Shaping an antibody against a DUF2147 protein

How can an antibody cover a greasy patch and also satisfy the charges around it? This site on a DUF2147 domain-containing protein from Roseobacteraceae presents hydrophobic side chains and exposed backbone, flanked by arginines and lysines. The structures and binding effects described here all come from computation, and none is a laboratory measurement.

Target sequence: MRSIVLACVFGLWASAPAYAKDSIVGVWQTEPDRKELTSHIEVAPCGAGYCGRVLRAFDPTGAEVTTRNIGRMLFWDMKPQDNGTFGGGAAYVPILNVTTSNVALTLSGERLEVKGRVGLMRGTQVWTRLR

Starting antibody Fv: VH: EVQLVESGGGLIQPGGSLRLSCAASGLTFSSLVSSWVRQAPGKGLEWVSVIFGNGSTAYADSVKGRFTISRDNSKNTLYLQMNSLRAEDTAVYYCARRGNFSESWGQGTLVTVSS VL: DIQMTQSPSSLSASVGDRVTITCQASQDIDDALNWYQQKPGKAPKLLIYDASKLYTGVPSRFSGSGSGTDFTFTISSLQPEDIATYYCQQFDYTTMTFGQGTRLEIK

A model of the two together, with the target as the first chain:
Amino acid sequence: MRSIVLACVFGLWASAPAYAKDSIVGVWQTEPDRKELTSHIEVAPCGAGYCGRVLRAFDPTGAEVTTRNIGRMLFWDMKPQDNGTFGGGAAYVPILNVTTSNVALTLSGERLEVKGRVGLMRGTQVWTRLR
Amino acid sequence: EVQLVESGGGLIQPGGSLRLSCAASGLTFSSLVSSWVRQAPGKGLEWVSVIFGNGSTAYADSVKGRFTISRDNSKNTLYLQMNSLRAEDTAVYYCARRGNFSESWGQGTLVTVSS
Amino acid sequence: DIQMTQSPSSLSASVGDRVTITCQASQDIDDALNWYQQKPGKAPKLLIYDASKLYTGVPSRFSGSGSGTDFTFTISSLQPEDIATYYCQQFDYTTMTFGQGTRLEIK
Repeated sequence: MRSIVLACVFGLWASAPAYAKDSIVGVWQTEPDRKELTSHIEVAPCGAGYCGRVLRAFDPTGAEVTTRNIGRMLFWDMKPQDNGTFGGGAAYVPILNVTTSNVALTLSGERLEVKGRVGLMRGTQVWTRLR
Repeated sequence: EVQLVESGGGLIQPGGSLRLSCAASGLTFSSLVSSWVRQAPGKGLEWVSVIFGNGSTAYADSVKGRFTISRDNSKNTLYLQMNSLRAEDTAVYYCARRGNFSESWGQGTLVTVSS
Repeated sequence: DIQMTQSPSSLSASVGDRVTITCQASQDIDDALNWYQQKPGKAPKLLIYDASKLYTGVPSRFSGSGSGTDFTFTISSLQPEDIATYYCQQFDYTTMTFGQGTRLEIK
């Protein structure tokens, strides 16, 4: 194991493990939508909380496509909550064309669960971290 | 609180066309999801078509290419255009509306497709 | 599309009995499941949404449970007015499919 010696020399093992920062910040890949499109969502600090914005979209072959949602803010003002989720903000639900404050994000490793509710309507997606 | 009334059903021969209407009274027909559901005599419920808040639509495989859902929010009305009708399309057709906190159904309109 | 399979197709029970109907989805639908009651000649009525939540105005003898693929609907004490056909439905932002129905009769 020739690489072990280099890691020990720089104290790489004393650095925070890959999970030291449990942050929703990053770029996330959505589940496919009704048109079989996937999107890349950038989650970043914005204002007093976190925002999610559509960066890019792809068809089932992996080719990049343009949609009306490119650049759109999907959620905003999302803050850490006492139950370990992110909430207290709002989200735009594209298929319903409405905004709801009933939205929660739950981080688990490389997965981000996105739950939304608009009255009797609900939806859940699990996004996968890209970076 | 929202009342839905279907109309446009009747007797039609195979290959014919009908247009169903669903008028909402009281509140506007601004809803998150509007749909048509049918029930053949003595059979279960079958969803037919849906229109979402953003205007996108979906259809059951059995009606794709023959049926078209649409809405006119200014008239508070949902439509189902049915073309190339078949005997197996014989059913009571219900419209349904799901808003934030309520779900409303009409009482149905009978479509009979028979020679 | 998701397939929804109800069991049993029909049943008879006496007033006061506990009645149980099951519904199985062909794939994981989390808790995106509704239960409907339909009386003869009437439109369906929503009873339960999100697998277990009681719709406004629905009597508390009706309940639902389950998540994933297996769901249960229960009437804790059957009443004469509960004679109907009951349907499960997968329904969320993107999909909606009914089970084939369960016809409930009073002995």

Numbering runs sequentially along each chain. Antibody residues are marked heavy or light, and unmarked residues belong to the target. Each round alters the parent sequence, meaning the best design so far.

1. What does heavy F52->Y do in CDR-H2? The substitution is predicted to be harmful, and the parent sequence stays. Phenylalanine rests against the target's R34 and I95. Tyrosine keeps that packing and adds a hydrogen bond to R34, so the contacts do not explain the setback.

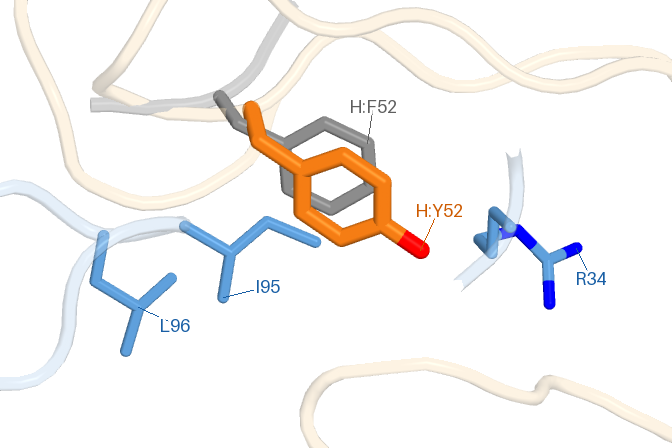
Heavy F52->Y near target R34, I95 and L96, with the old side chain gray, the new one orange and the target's residues blue. These views use one predicted model apiece and draw its polar contacts as dashes; the text goes by what most predictions agree on, which may be fewer bonds.

2. How does heavy G53->R fare together with light F91->M? The pair is computed to be unfavorable and is dropped. Glycine's backbone hydrogen bond with I95 gives way to arginine packing on L96 and bonding to the N97 backbone. In CDR-L3, methionine keeps the ring's contact with M121 and adds R122, while light Y55 loses L120. The lost contacts may outweigh the new ones, but neither substitution is isolated.

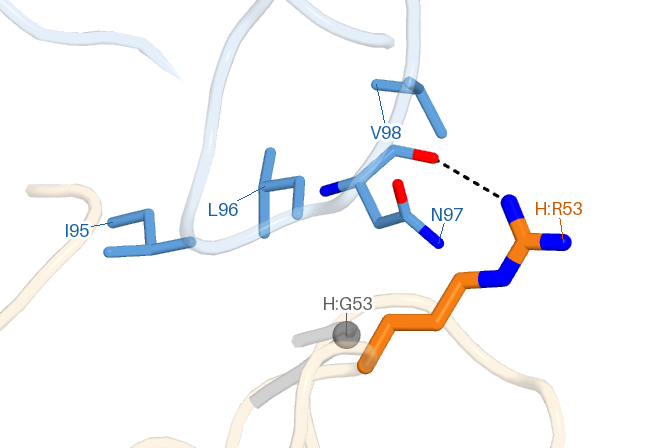
Heavy G53->R beside target I95, L96, N97 and V98.

3. What follows from heavy L32->F, G99->I and S102->T with light Y93->V? This set is predicted to be very harmful and is discarded. No reliable binding arrangement emerges. In the parent sequence, heavy L32 meets M121, heavy G99 and S102 graze L120, and light Y93 lies across V93, I95, L96 and M121 through G123. Removing that ring is a plausible cause, though crowding from the other substitutions could contribute.

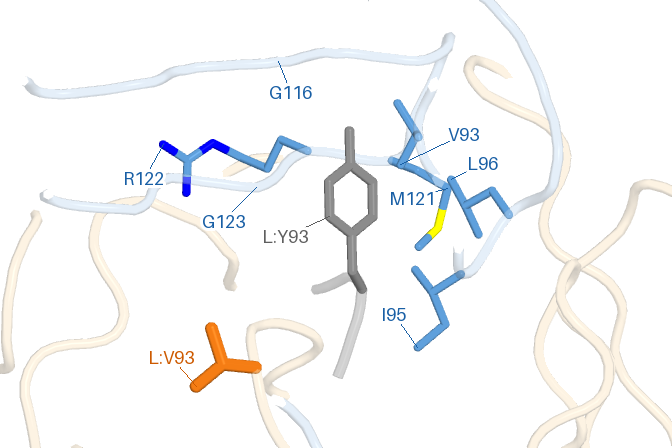
Light Y93->V, laid onto the earlier design's pose, with target V93, I95, L96, G116, M121, R122 and G123.

4. How does CDR-H3 respond to heavy N100->Y and S102->R? The computed result is strongly unfavorable, leaving the parent sequence in place. Heavy N100 pairs its backbone with that of L120, and heavy S102 just brushes the same leucine. The variant cannot be placed with confidence, so crowding or repulsion from this basic site remains conjecture.

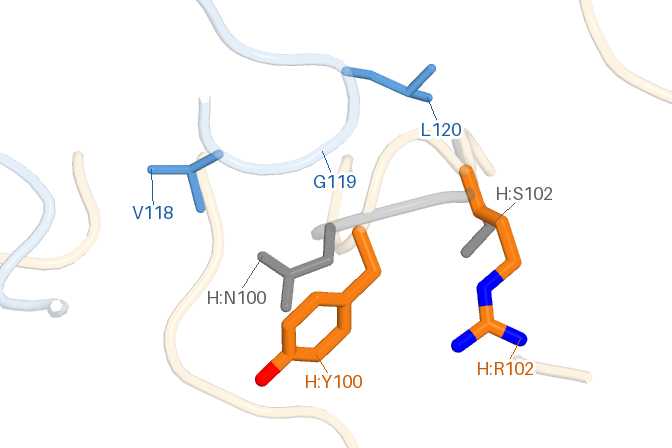
Heavy N100->Y and S102->R, laid onto the earlier design's pose, near target V118, G119 and L120.

5. What happens with light D31->T in CDR-L1? It is predicted to be helpful and enters the parent sequence. A salt bridge to R122 becomes a hydrogen bond, and light Y93 gains a hydrogen bond to the R117 backbone. Since neighboring light D30 already offers R122 a negative charge, a neutral partner may serve it with less crowding of carboxylates.

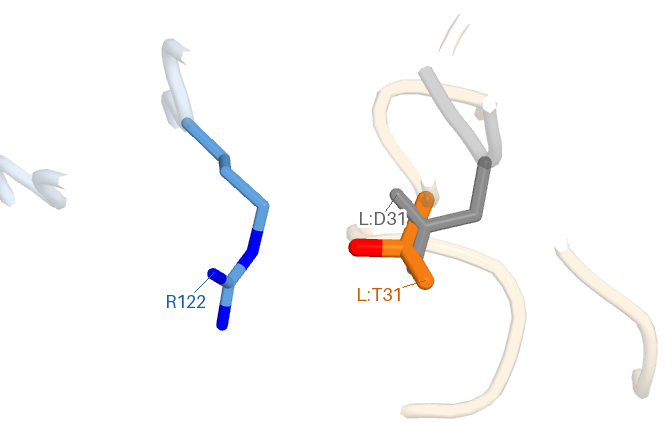
Light D31->T next to target R122.

6. What is the effect of light Y93->D in CDR-L3? The substitution is computed to be highly unfavorable and is rejected. Tyrosine covers the patch formed by V93, I95, L96, V118 and M121 through G123, whereas aspartate makes no lasting contact. Light D30 also loses its salt bridge to K115, and light T94 its hydrogen bond to R34. A short, charged side chain apparently cannot replace a broad ring on this greasy surface.

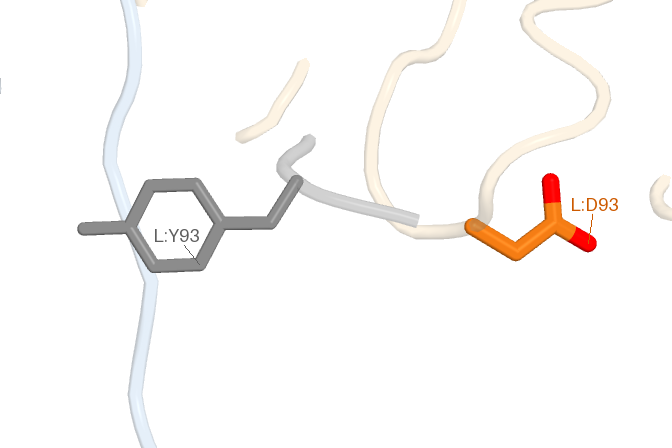
Light Y93->D, with the old binder laid onto the new pose and no target residue close enough to draw.

7. Does heavy S102->Y make a difference? It is predicted to be harmless, but brings no gain and is not kept. Like serine, tyrosine only skims L120, suggesting a peripheral position. Elsewhere, light K53 comes to rest on R117, and light Y93 loses its hydrogen bonds to the G116 and R117 backbone.

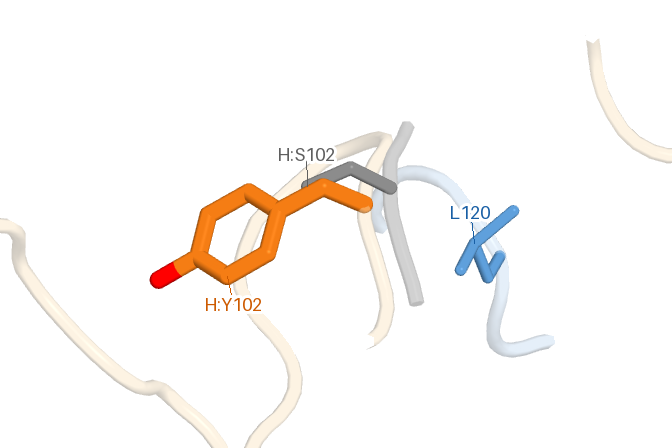
Heavy S102->Y near target L120.

8. What comes of heavy G53->A with light Y93->W? Together they are computed to be favorable, and both are carried forward. Alanine packs against L96, which glycine hardly reaches. Tryptophan lies on V93, I95, L96, G116, R122 and G123, without tyrosine's hydrogen bonds to the target backbone. Nonpolar fit may matter more here than those bonds, although the credit cannot be divided between the substitutions.

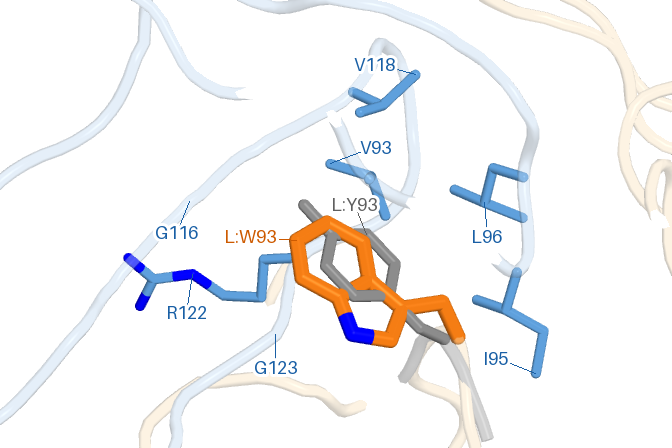
Light Y93->W among target V93, I95, L96, G116, V118, R122 and G123.

9. How does the design respond to heavy N54->V with light D50->N, Y55->R and T94->D? The combination is predicted to be severely harmful and is set aside. It yields no dependable complex. In the parent sequence, heavy N54 engages R68, P94 and I95, light D50 forms salt bridges with R117 and R122, light Y55 covers L120, and light T94 bonds to R34 through its backbone. Removing an acid and adding an arginine near a basic surface may be costly, but no single cause is established.

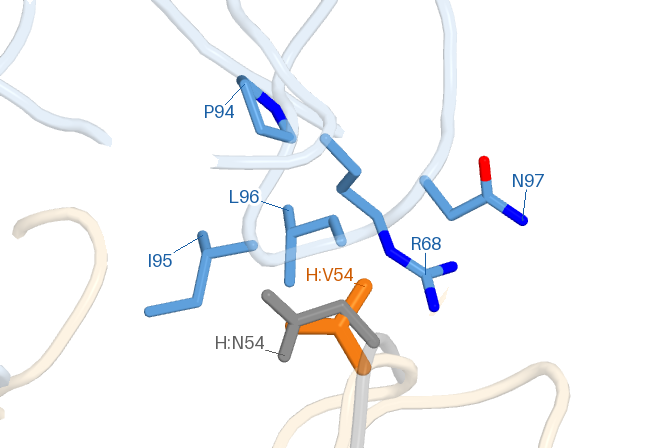
Heavy N54->V near target R68, P94, I95, L96 and N97.

10. What does light M96->F change? Its computed effect is neutral, so methionine remains. Neither side chain at this CDR-L3 position touches the target consistently, which probably leaves the ring little to contribute.

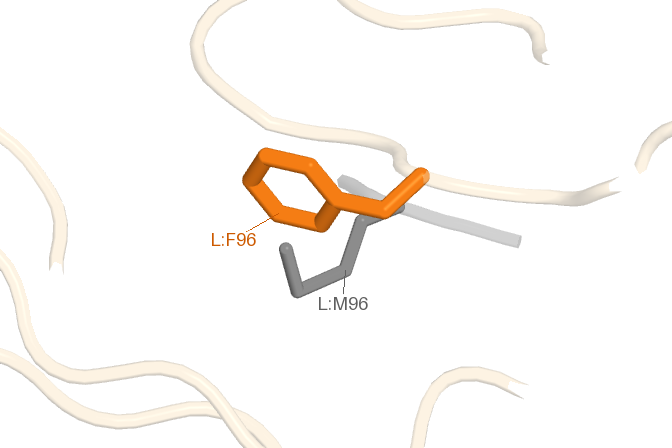
Light M96->F, with no target residue close enough to draw.

11. What about heavy F101->W in CDR-H3? This substitution is predicted to be helpful and joins the parent sequence. Phenylalanine lies against G119, while tryptophan reaches L120 as well. Glycine leaves the backbone open to a flat ring, and the larger indole probably buries more of this loop.

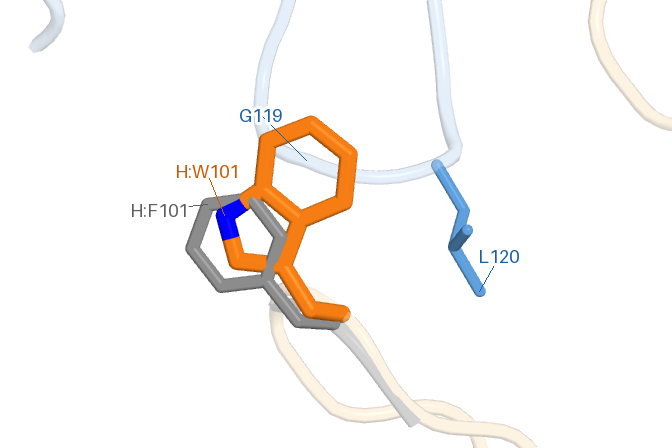
Heavy F101->W beside target G119 and L120.

12. Where do heavy V50->A, N54->V and N100->W lead, along with light D30->E? The set is computed to be unfavorable and is not adopted. Heavy position 50 has no stable contact either way, and heavy V54 holds I95 but loses P94. Heavy W100 keeps the backbone pairing with L120 and trades a hydrogen bond to G119 for packing on V98, V118 and G119. Light E30 retains the salt bridges to K115 and R122 and reaches T124, but also approaches the acidic E113. That repulsion or the lost contacts could be responsible.

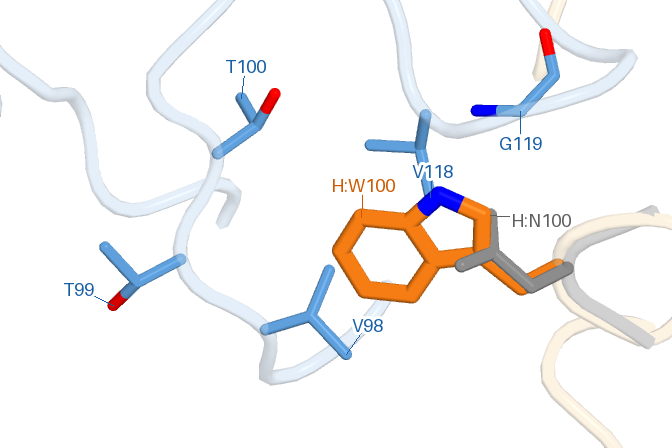
Heavy N100->W near target V98, T99, T100, V118 and G119.

13. How do heavy A58->G and N100->P fare with light Y49->S and F91->Y? They are predicted to be very harmful as a group, and the parent sequence stands. Heavy position 58 still only grazes R34. Heavy P100 meets V118 and M121 and keeps the L120 backbone bond, but loses the bond to G119. Light Y91 adds R122 to its M121 contact, while framework residue light S49 largely gives up tyrosine's hold on L120. Heavy L32, F52 and W101 also lose packing on M121, R34 and L120, respectively, so poorer coverage of the hydrophobic loop is a likely contributor.

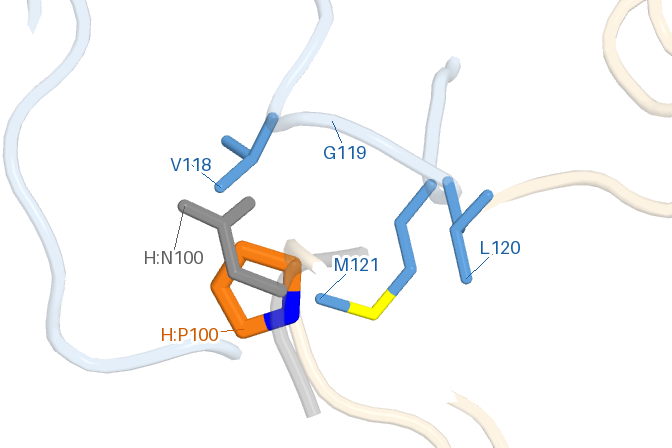
Heavy N100->P beside target V118, G119, L120 and M121.

14. What results from heavy V33->M, F52->Y, S56->D and N100->V? The combination is computed to be favorable and is kept. In CDR-H1, methionine extends valine's M121 contact to L96. Heavy Y52 packs on R34 and I95 as phenylalanine does. Where serine barely reaches K35, heavy D56 forms salt bridges with K35 and R68. Heavy V100 gives up the G119 hydrogen bond, packs on V118 and preserves the L120 backbone pairing. Heavy A53 also gains a backbone bond with I95, and light D92 engages G123 and T124. Charge matching and fuller packing plausibly drive the gain. Tyrosine, unfavorable alone in round 1, may simply be carried along.

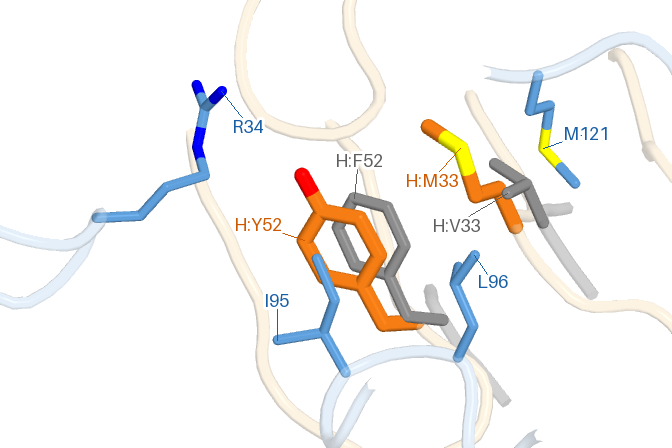
Heavy F52->Y and V33->M near target R34, I95, L96 and M121.

The round 14 design is the best overall, predicted to be far better than the start and to form a confidently modelled interface. It carries heavy M33, Y52, A53, D56, V100 and W101, with light T31 and W93.

Final sequence: VH: EVQLVESGGGLIQPGGSLRLSCAASGLTFSSLMSSWVRQAPGKGLEWVSVIYANGDTAYADSVKGRFTISRDNSKNTLYLQMNSLRAEDTAVYYCARRGVWSESWGQGTLVTVSS VL: DIQMTQSPSSLSASVGDRVTITCQASQDIDTALNWYQQKPGKAPKLLIYDASKLYTGVPSRFSGSGSGTDFTFTISSLQPEDIATYYCQQFDWTTMTFGQGTRLEIK

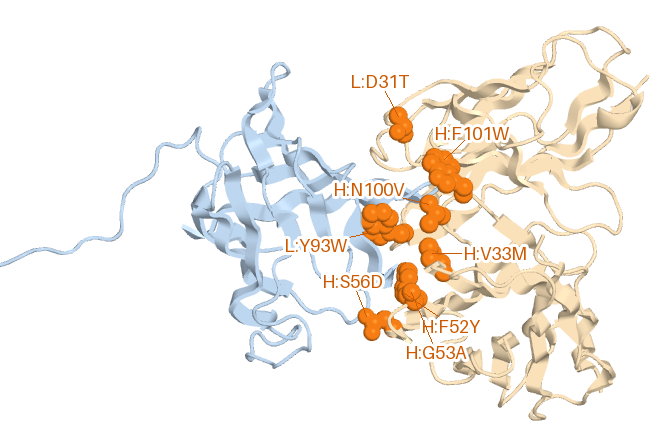
The whole final complex, with the target pale blue, the binder pale orange and side chains that differ from the start as orange spheres.

What does this target want? The predictions favor a large aromatic at light 93 over the patch around I95 and L96, and tryptophan at heavy 101 against G119 and L120. Light Y49 and Y55 also cover L120, while heavy L32 and M33 and light F91 surround M121. The best model has compact side chains at heavy 53 and 100, whose backbones pair with I95 and L120, and keeps heavy N54 against P94 and I95, though the evidence for these comes from combined substitutions.

Around the rim, the predictions favor acids at heavy 56, light 30 and light 50 facing lysines and arginines, but neutral threonine at light 31. They argue against a small, charged residue at light 93 and, less directly, against adding arginines or removing the rings over L120. Extra bulk at heavy 102 or light 96 brings no predicted benefit.